# Reading a minibinder's interface with CDP-paratose 2-epimerase

The target is a Verrucomicrobiota protein annotated as CDP-paratose 2-epimerase, possibly a single domain of it.

Target sequence: MHHLKQSQTLPVDRKVLWEFISVPQNLNKITPPDMAFEIIGEPPEKTYAGLLLEYRVKVPLLGWSTWLTEIKYVEEGVSFMDEQRVGPYKLWLHTHKLEDINGGTRMTDDIRYLVPFGPIGLLANAVFVGRTLRRIFDYRRVKMEEIFGKAK

Starting binder, 63 residues in three helices: DEEKYERLFRKLLNKNLGLDYTYEEFLEKEDKFEIIYNGFMVKFGKYDATLEDFKEFFKKYLK

Folding the sequences together gives this model.
Amino acid sequence: MHHLKQSQTLPVDRKVLWEFISVPQNLNKITPPDMAFEIIGEPPEKTYAGLLLEYRVKVPLLGWSTWLTEIKYVEEGVSFMDEQRVGPYKLWLHTHKLEDINGGTRMTDDIRYLVPFGPIGLLANAVFVGRTLRRIFDYRRVKMEEIFGKAK
Amino acid sequence: DEEKYERLFRKLLNKNLGLDYTYEEFLEKEDKFEIIYNGFMVKFGKYDATLEDFKEFFKKYLK
Repeated sequence: MHHLKQSQTLPVDRKVLWEFISVPQNLNKITPPDMAFEIIGEPPEKTYAGLLLEYRVKVPLLGWSTWLTEIKYVEEGVSFMDEQRVGPYKLWLHTHKLEDINGGTRMTDDIRYLVPFGPIGLLANAVFVGRTLRRIFDYRRVKMEEIFGKAK
Repeated sequence: DEEKYERLFRKLLNKNLGLDYTYEEFLEKEDKFEIIYNGFMVKFGKYDATLEDFKEFFKKYLK
């Protein structure tokens, strides 16, 4: 089981951040352009427990791939989890959490995942998959600061 | 740490694909290997992939 956990502090109210991260369409605004995706169908304006999001992800060398995510454990204004139901991982559990702090809000991405392909996959995670995920979340960090400002 | 795993992955590629990349050559192409591996994971991650699937995929995209 692999674990990637990152936090950042943003100088805005928790409710402001919640209204942004709980809208499925906003994910693309904080996703690297070379990893663009399209939500298939009409997503709701707001996430809720049991929501299924089907989307196309552009994959270098392969073109578009269709993935399915289920939203779970929604605590309004505080947290939700997305779980891969169809996609490249054996397991993907991504918790989004917001916590009030002095002067703003701490946003945490807590990801637990399993890669496919046994020993080859474990080795490739140590070399490549972890790097790819960190690049995605580093980009997200920068975009969130562009949108909401820098704390401290 | 990361260097240990990079050296192991390079050895795996060289052995299975009949290649002779040095560590420095591997690092120069590491972004390309990452793109290829991520594609392999997307194509085969939800299926039982074989070592032959891995070799064929990498041969195809290393050219």

The site is largely hydrophobic. It spans a helical stretch of the target from Ile120 to Thr132, the adjoining Val115 to Phe117, a patch around Pro88, and strand and loop residues from Val57 to Trp67.

All structures and binding effects here are computed rather than measured, so they may be mistaken. Each variant carries substitutions in the binder and is compared with the parent sequence, the best design up to that point.

## Helix 2 and its neighbours

Do Glu30Pro, Ile35Val, Phe54Gln and Tyr61Phe weaken predicted binding?

Result: Yes, greatly, and no reliable complex emerges. In the parent, Glu30 pairs with target Arg131, Ile35 and Tyr61 meet target Leu61, and Phe54 covers target Ile120. Proline may disrupt helix 2, and glutamine makes a hydrophobic contact polar, but neither is tested alone.

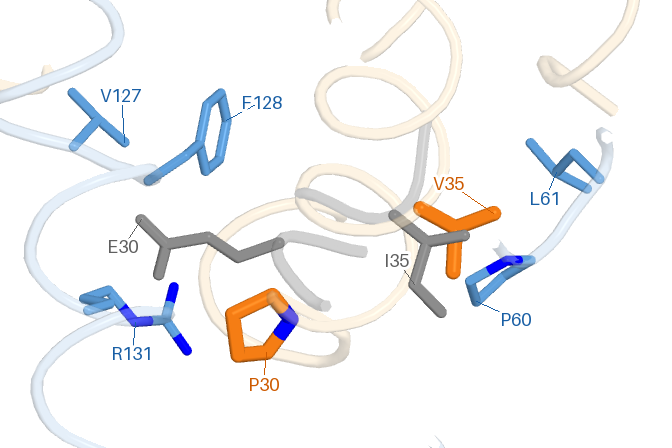
Ile35Val and Glu30Pro overlaid on the parent pose near target Leu61 and Arg131, with old side chains gray, new ones orange and target residues blue. Only one of the repeated predictions is pictured each time, with dashes for its possible hydrogen bonds; a bond that most other predictions lack is treated as absent in the text.

Is the Glu30Tyr, Ile35Thr variant a stronger or weaker predicted binder than the parent sequence?

Result: Much weaker, with its placement uncertain. The Glu30 salt bridge to target Arg131 cannot survive, and small, polar threonine plausibly suits target Leu61 less well than isoleucine does.

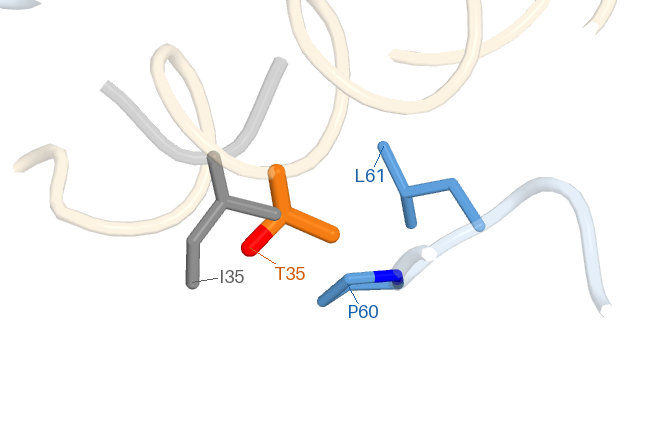
Ile35Thr overlaid on the parent pose beside target Pro60 and Leu61.

How is modelled binding affected by Tyr37Trp, Val42Tyr and Lys46Glu?

Result: It isn't, really. Trp37 reaches target Ile120 and Gly121 but leaves Val129. Tyr42 trades target Leu62 for a broader patch including Trp67 and Pro88, and Glu46 rests against target Val86. Binder Met41 loses target Pro116 and Phe117, so gains and losses may cancel.

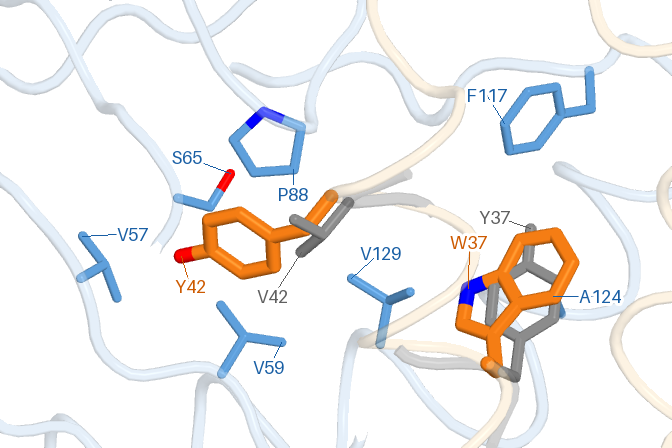
Tyr37Trp and Val42Tyr among target Val59, Pro88, Phe117 and Ala124.

How does the Glu30Tyr, Tyr37Trp, Asn38Phe variant stack up against the parent on predicted binding?

Result: Ahead of it, and all three substitutions carry forward. Tyr30 replaces a salt bridge with hydrogen bonds to target Arg131 and the Val127 backbone, and lies against target Phe128. Trp37 again reaches target Ile120 and Gly121. Where Asn38 only grazed target Thr132, Phe38 covers Val59, Trp67 and Pro88. Burying more hydrophobic surface probably helps. Since Tyr30 is tolerated here, Ile35Thr becomes the likelier cause of the earlier setback.

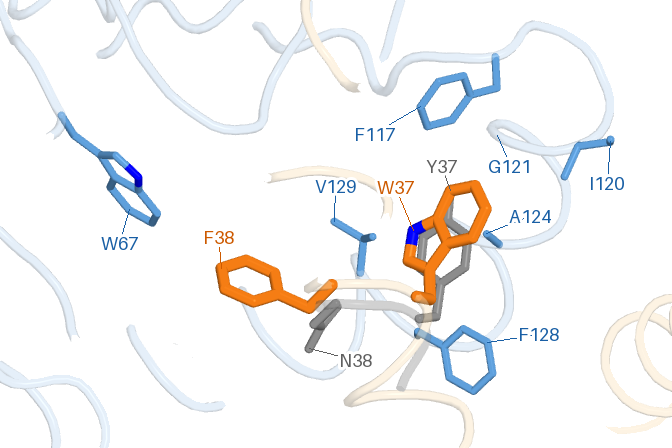
Tyr37Trp and Asn38Phe with target Trp67, Phe117, Ile120 and Phe128.

Could Glu6Gln and Trp37Phe cost the binder some of its predicted grip?

Result: No, the grip stays about as before, and the parent is kept. Gln6 gives up the salt bridge that Glu6 now makes with target Arg131. Phe37 loses target Ile120 and Gly121 but adds Val115 and keeps Phe117, Ala124 and Phe128, suggesting that a smaller ring can serve here.

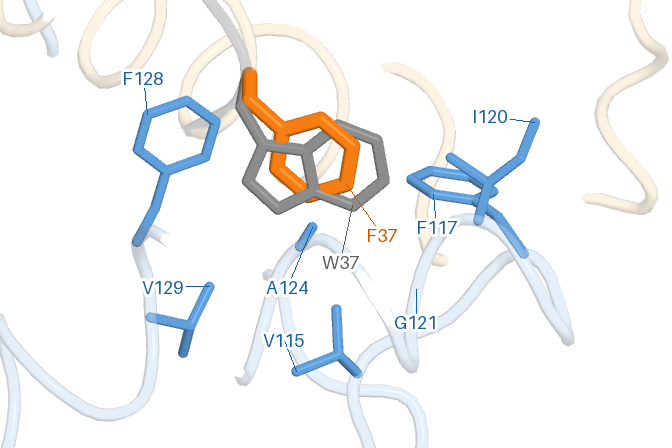
Trp37Phe facing target Val115, Phe117, Ala124 and Phe128.

With Glu34Tyr, Ile36Val and Met41Leu, would the binder be expected to hold on more firmly?

Result: No, less firmly. Tyr34 lacks the glutamate's hydrogen bond to target Thr132, and Leu41 misses target Val115, though Val36 still meets target Leu61. Binder Trp37 and Phe38 also shed contacts, so the fit may loosen in several places.

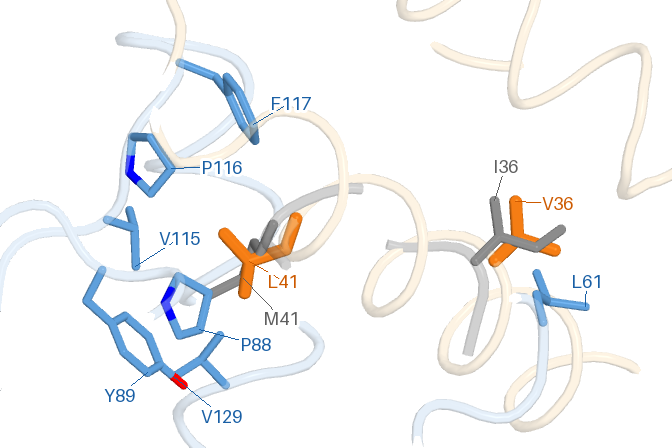
Met41Leu and Ile36Val near target Leu61, Pro88 and Val115.

Do Phe33Leu, Ile36Glu and Gly45Lys make for a weaker predicted binder?

Result: Yes, far weaker, with no dependable docking. Phe33 loses the ring that lay against target Phe128, and a charge replaces Ile36 beside target Leu61. Lysine may also crowd the space where Gly45 skims target Pro88 and Phe117.

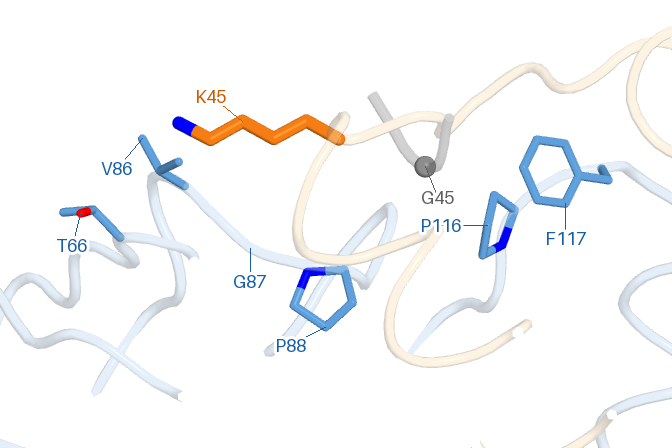
Gly45Lys overlaid on the parent pose near target Pro88, Pro116 and Phe117.

## The target's strands and the Arg131 edge

Which better describes the Leu8Lys, Val42Tyr variant in the models: stronger than the parent, or weaker?

Result: Stronger, and it becomes the parent sequence. Lys8 keeps leucine's contact with target Leu123, presumably through its hydrocarbon stem. Tyr42 keeps target Val59 and exchanges Leu62 for Ser65 and Pro88, while binder Phe38 moves over to target Val129 and Thr132. The two rings may share the surface productively, although Lys8 could also contribute.

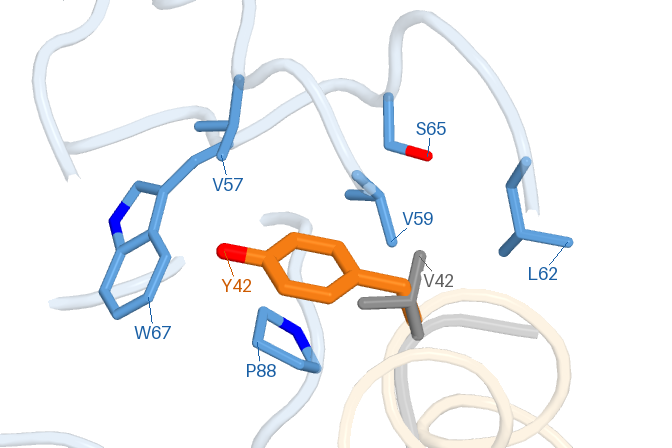
Val42Tyr among target Val59, Leu62, Ser65 and Pro88.

What do Tyr30Lys and Phe38Asn do to predicted binding?

Result: They reduce it. Lys30 loses both of tyrosine's hydrogen bonds and brings a positive charge near target Arg131, which also loses its salt bridge to binder Glu6. Asn38 makes no lasting contact where Phe38 covered target Val129 and Thr132. Repulsion and lost packing could both matter.

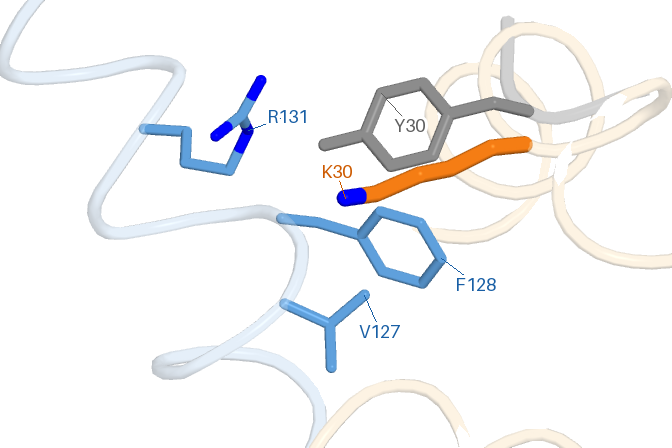
Tyr30Lys beside target Val127, Phe128 and Arg131.

Where does the Glu6Gln, Phe57Trp variant stand against the parent on computed binding?

Result: Roughly level, so neither substitution is kept. Target Arg131 loses its salt bridge to Glu6 and its hydrogen bond to Tyr30, apparently at little cost. Binder Trp57 meets target Leu62 as phenylalanine did, finding no new partner.

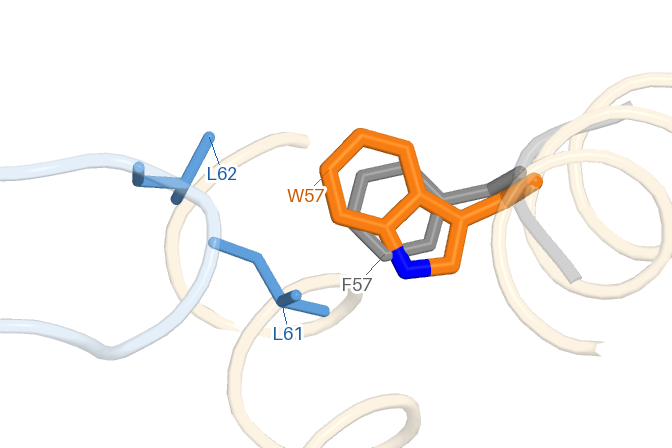
Phe57Trp next to target Leu61 and Leu62.

Could Tyr5Ala, Glu6Gln and Tyr42Val loosen the modelled grip?

Result: Yes, it loosens. Ala5 keeps target Ala126 but loses Leu123, and Gln6 drops the salt bridge. Val42 gives up target Ser65 and Pro88, and binder Phe38 returns to its earlier patch. Glu6Gln has appeared in two level variants, so the lost rings are likelier causes.

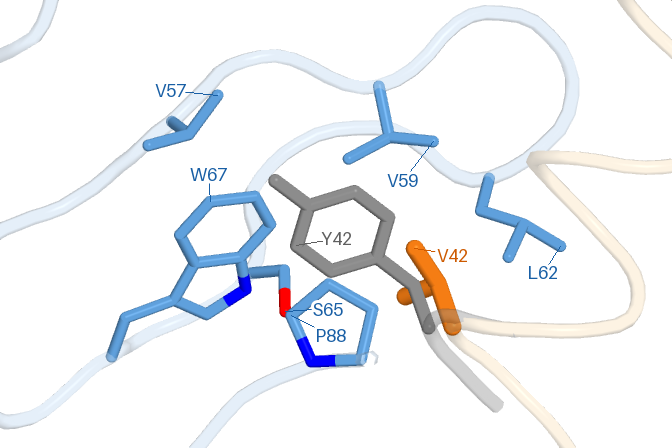
Tyr42Val with target Val59, Leu62, Ser65 and Pro88.

Would Tyr30Met, Phe38Asn and Tyr42Val give a firmer predicted hold?

Result: No, a less firm one. Met30 lies along target Val127, Phe128 and Arg131 without tyrosine's hydrogen bonds. Asn38 hydrogen-bonds to target Thr132 but leaves Val129, and Val42 again loses target Ser65 and Pro88. Salt bridges to target Arg131 switch from binder Glu2 and Glu6 to Asp31 and Glu34. These polar contacts seem not to make up for three lost rings.

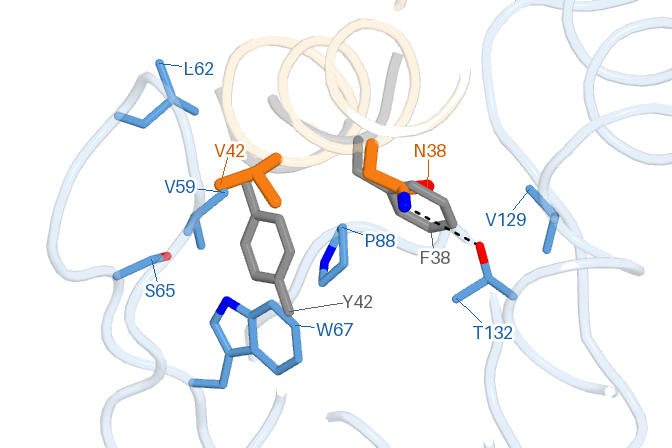
Tyr42Val and Phe38Asn near target Val59, Pro88, Val129 and Thr132.

## The centre of the site, around Pro88 and Phe117

Do Phe33Tyr, Ile35Val, Met41Glu and Phe57Pro weaken binding in the models?

Result: Yes, severely, leaving no trustworthy bound arrangement. Glu41 puts a charge where methionine nestles among target Pro88, Tyr89, Val115 and Pro116, and Pro57 may distort binder helix 3. The other substitutions alter side chains facing target Phe128 and Leu61, so the cause cannot be singled out.

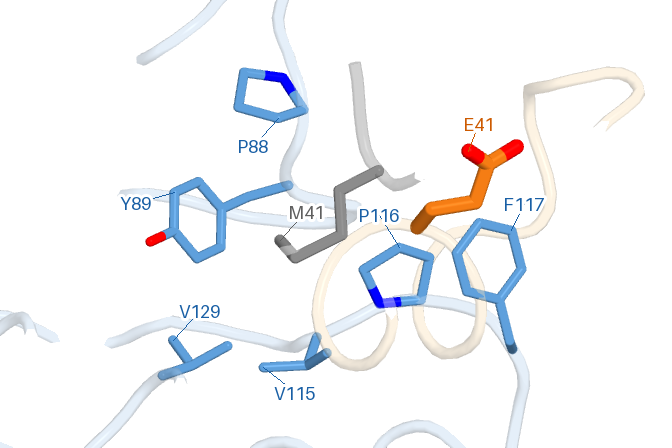
Met41Glu overlaid on the parent pose among target Pro88, Tyr89, Val115 and Pro116.

Is the Ile36Tyr, Trp37His, Met41Val, Gly45Ile variant predicted to be stronger or weaker than the parent?

Result: Far weaker, and the model cannot place it with confidence. His37 and Val41 shrink two central side chains that flank target Val115, while Tyr36 and Ile45 add bulk near target Leu61 and Pro88, respectively. Both gaps and crowding are plausible.

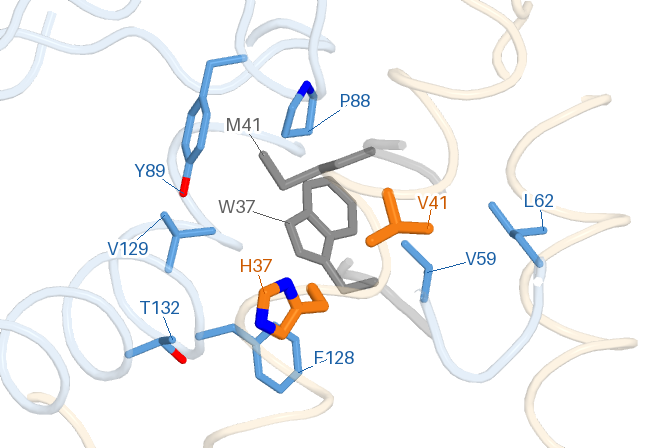
Trp37His and Met41Val overlaid on the parent pose near target Pro88, Tyr89 and Phe128.

How does predicted binding respond to Glu6Leu, Leu12Phe, Trp37Tyr and Met41Leu?

Result: Negatively. Leu6 swaps a salt bridge for contact with target Val127, and Phe12 adds target Leu123. However, Tyr37 loses target Val115, Phe117, Ile120 and Gly121 while gaining Val129, and Leu41 again misses Val115. Central losses may outweigh gains at the edge.

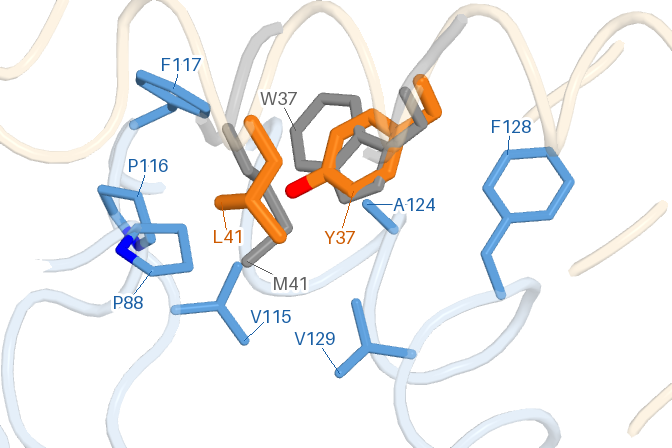
Trp37Tyr and Met41Leu with target Val115, Phe117, Ala124 and Phe128.

## The target's helix and flanking loops

How does the Tyr5Pro, Glu6Gln, Phe44Tyr, Leu51Phe variant compare with the parent on predicted binding?

Result: It comes out ahead, and all four substitutions carry forward. Phe51 settles against target Ile120, which leucine only brushed, and Tyr44 keeps target Phe117. Pro5 loses target Leu123, and Gln6 loses the Arg131 salt bridge. Phe51 is a plausible source of the gain, though untested alone. Since losing Tyr5 is tolerated here, Tyr42Val better explains the decline of the Tyr5Ala variant.

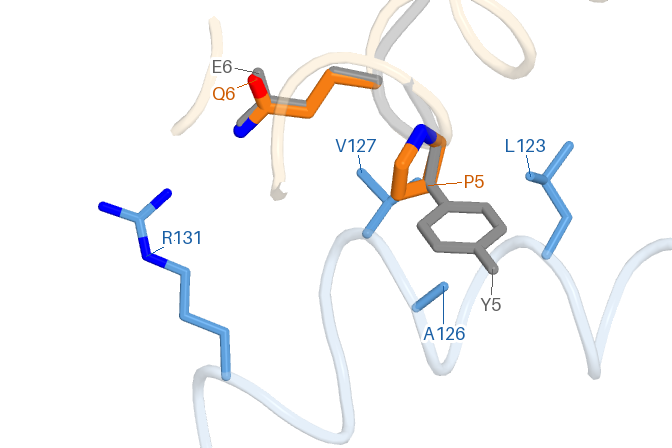
Tyr5Pro and Glu6Gln beside target Leu123, Ala126, Val127 and Arg131.

Could Asp1Ser, Phe33His and Lys46Glu cost the binder some of its expected grip?

Result: Yes, a great deal, and the binder shifts position. His33 sits at target Gly87 and Pro88, hydrogen-bonding to their backbone, whereas Phe33 lay against target Phe128. Neither Ser1 nor Glu46 makes lasting contact. Lys46Glu appeared earlier in a level variant, so suspicion falls on polar histidine replacing a hydrophobic anchor.

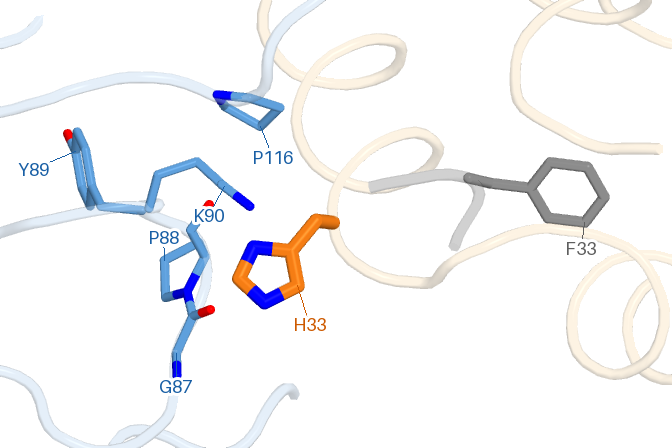
Phe33His near target Gly87, Pro88 and Tyr89, with the parent binder overlaid on the new pose.

With Pro5Asp, Trp37Phe and Lys46Ser, would the modelled hold be firmer?

Result: No, less firm. Asp5 still meets target Ala126, Phe37 trades target Gly121 for Val129, and Ser46 gains hydrogen bonds to the target's Gly87 backbone. Binder Phe9 loses target Val127. Trp37Phe was tolerated earlier, and the contacts do not clearly explain this decline.

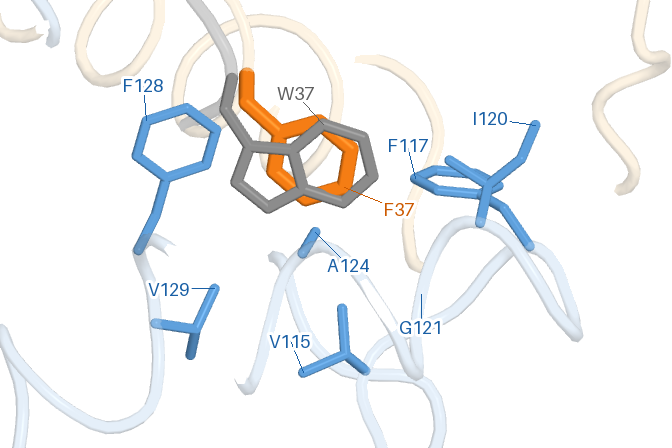
Trp37Phe among target Phe117, Ile120, Gly121 and Val129.

## What the target asks of a binder

The best design carries Tyr5Pro, Glu6Gln, Leu8Lys, Glu30Tyr, Tyr37Trp, Asn38Phe, Val42Tyr, Phe44Tyr and Leu51Phe. Its interface is confidently modelled, and its predicted binding is far better than the starting binder's.

Final sequence: DEEKPQRKFRKLLNKNLGLDYTYEEFLEKYDKFEIIWFGFMYKYGKYDATFEDFKEFFKKYLK

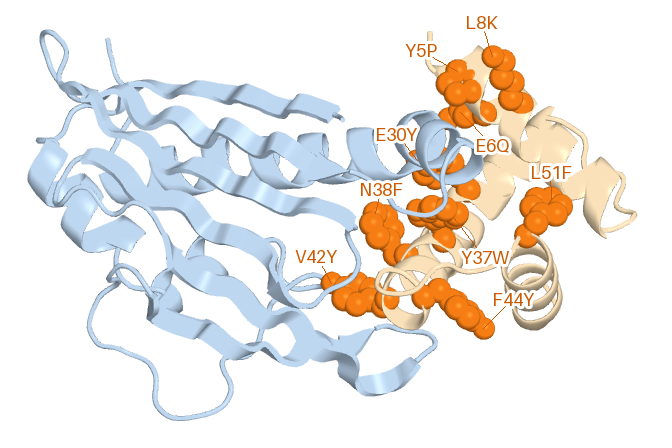
The whole final complex, with the target pale blue, the binder pale orange and side chains that differ from the start as orange spheres.

The predictions favor a hydrophobic, aromatic face on binder helix 2, although every substitution was tested in combination. Phe33 covers target Phe128, and Trp37 spans target Val115 to Phe128, with phenylalanine tolerated there in one setting. Phe38 and Tyr42 cover target Val129 and the Val59 and Pro88 patch, and flexible Met41 reaches target Val115. Isoleucines at binder positions 35 and 36 suit target Leu61.

At the edges, the models favor Tyr30 for combining packing with hydrogen bonding, Glu34 beside target Thr132, and Phe51 against target Ile120. The salt bridge from binder position 6 appears dispensable.

The predictions argue against polar or charged replacements at binder positions 33, 35, 36 and 41, bulk at Gly45, proline well inside helices 2 and 3, and a positive charge at position 30 beside target Arg131.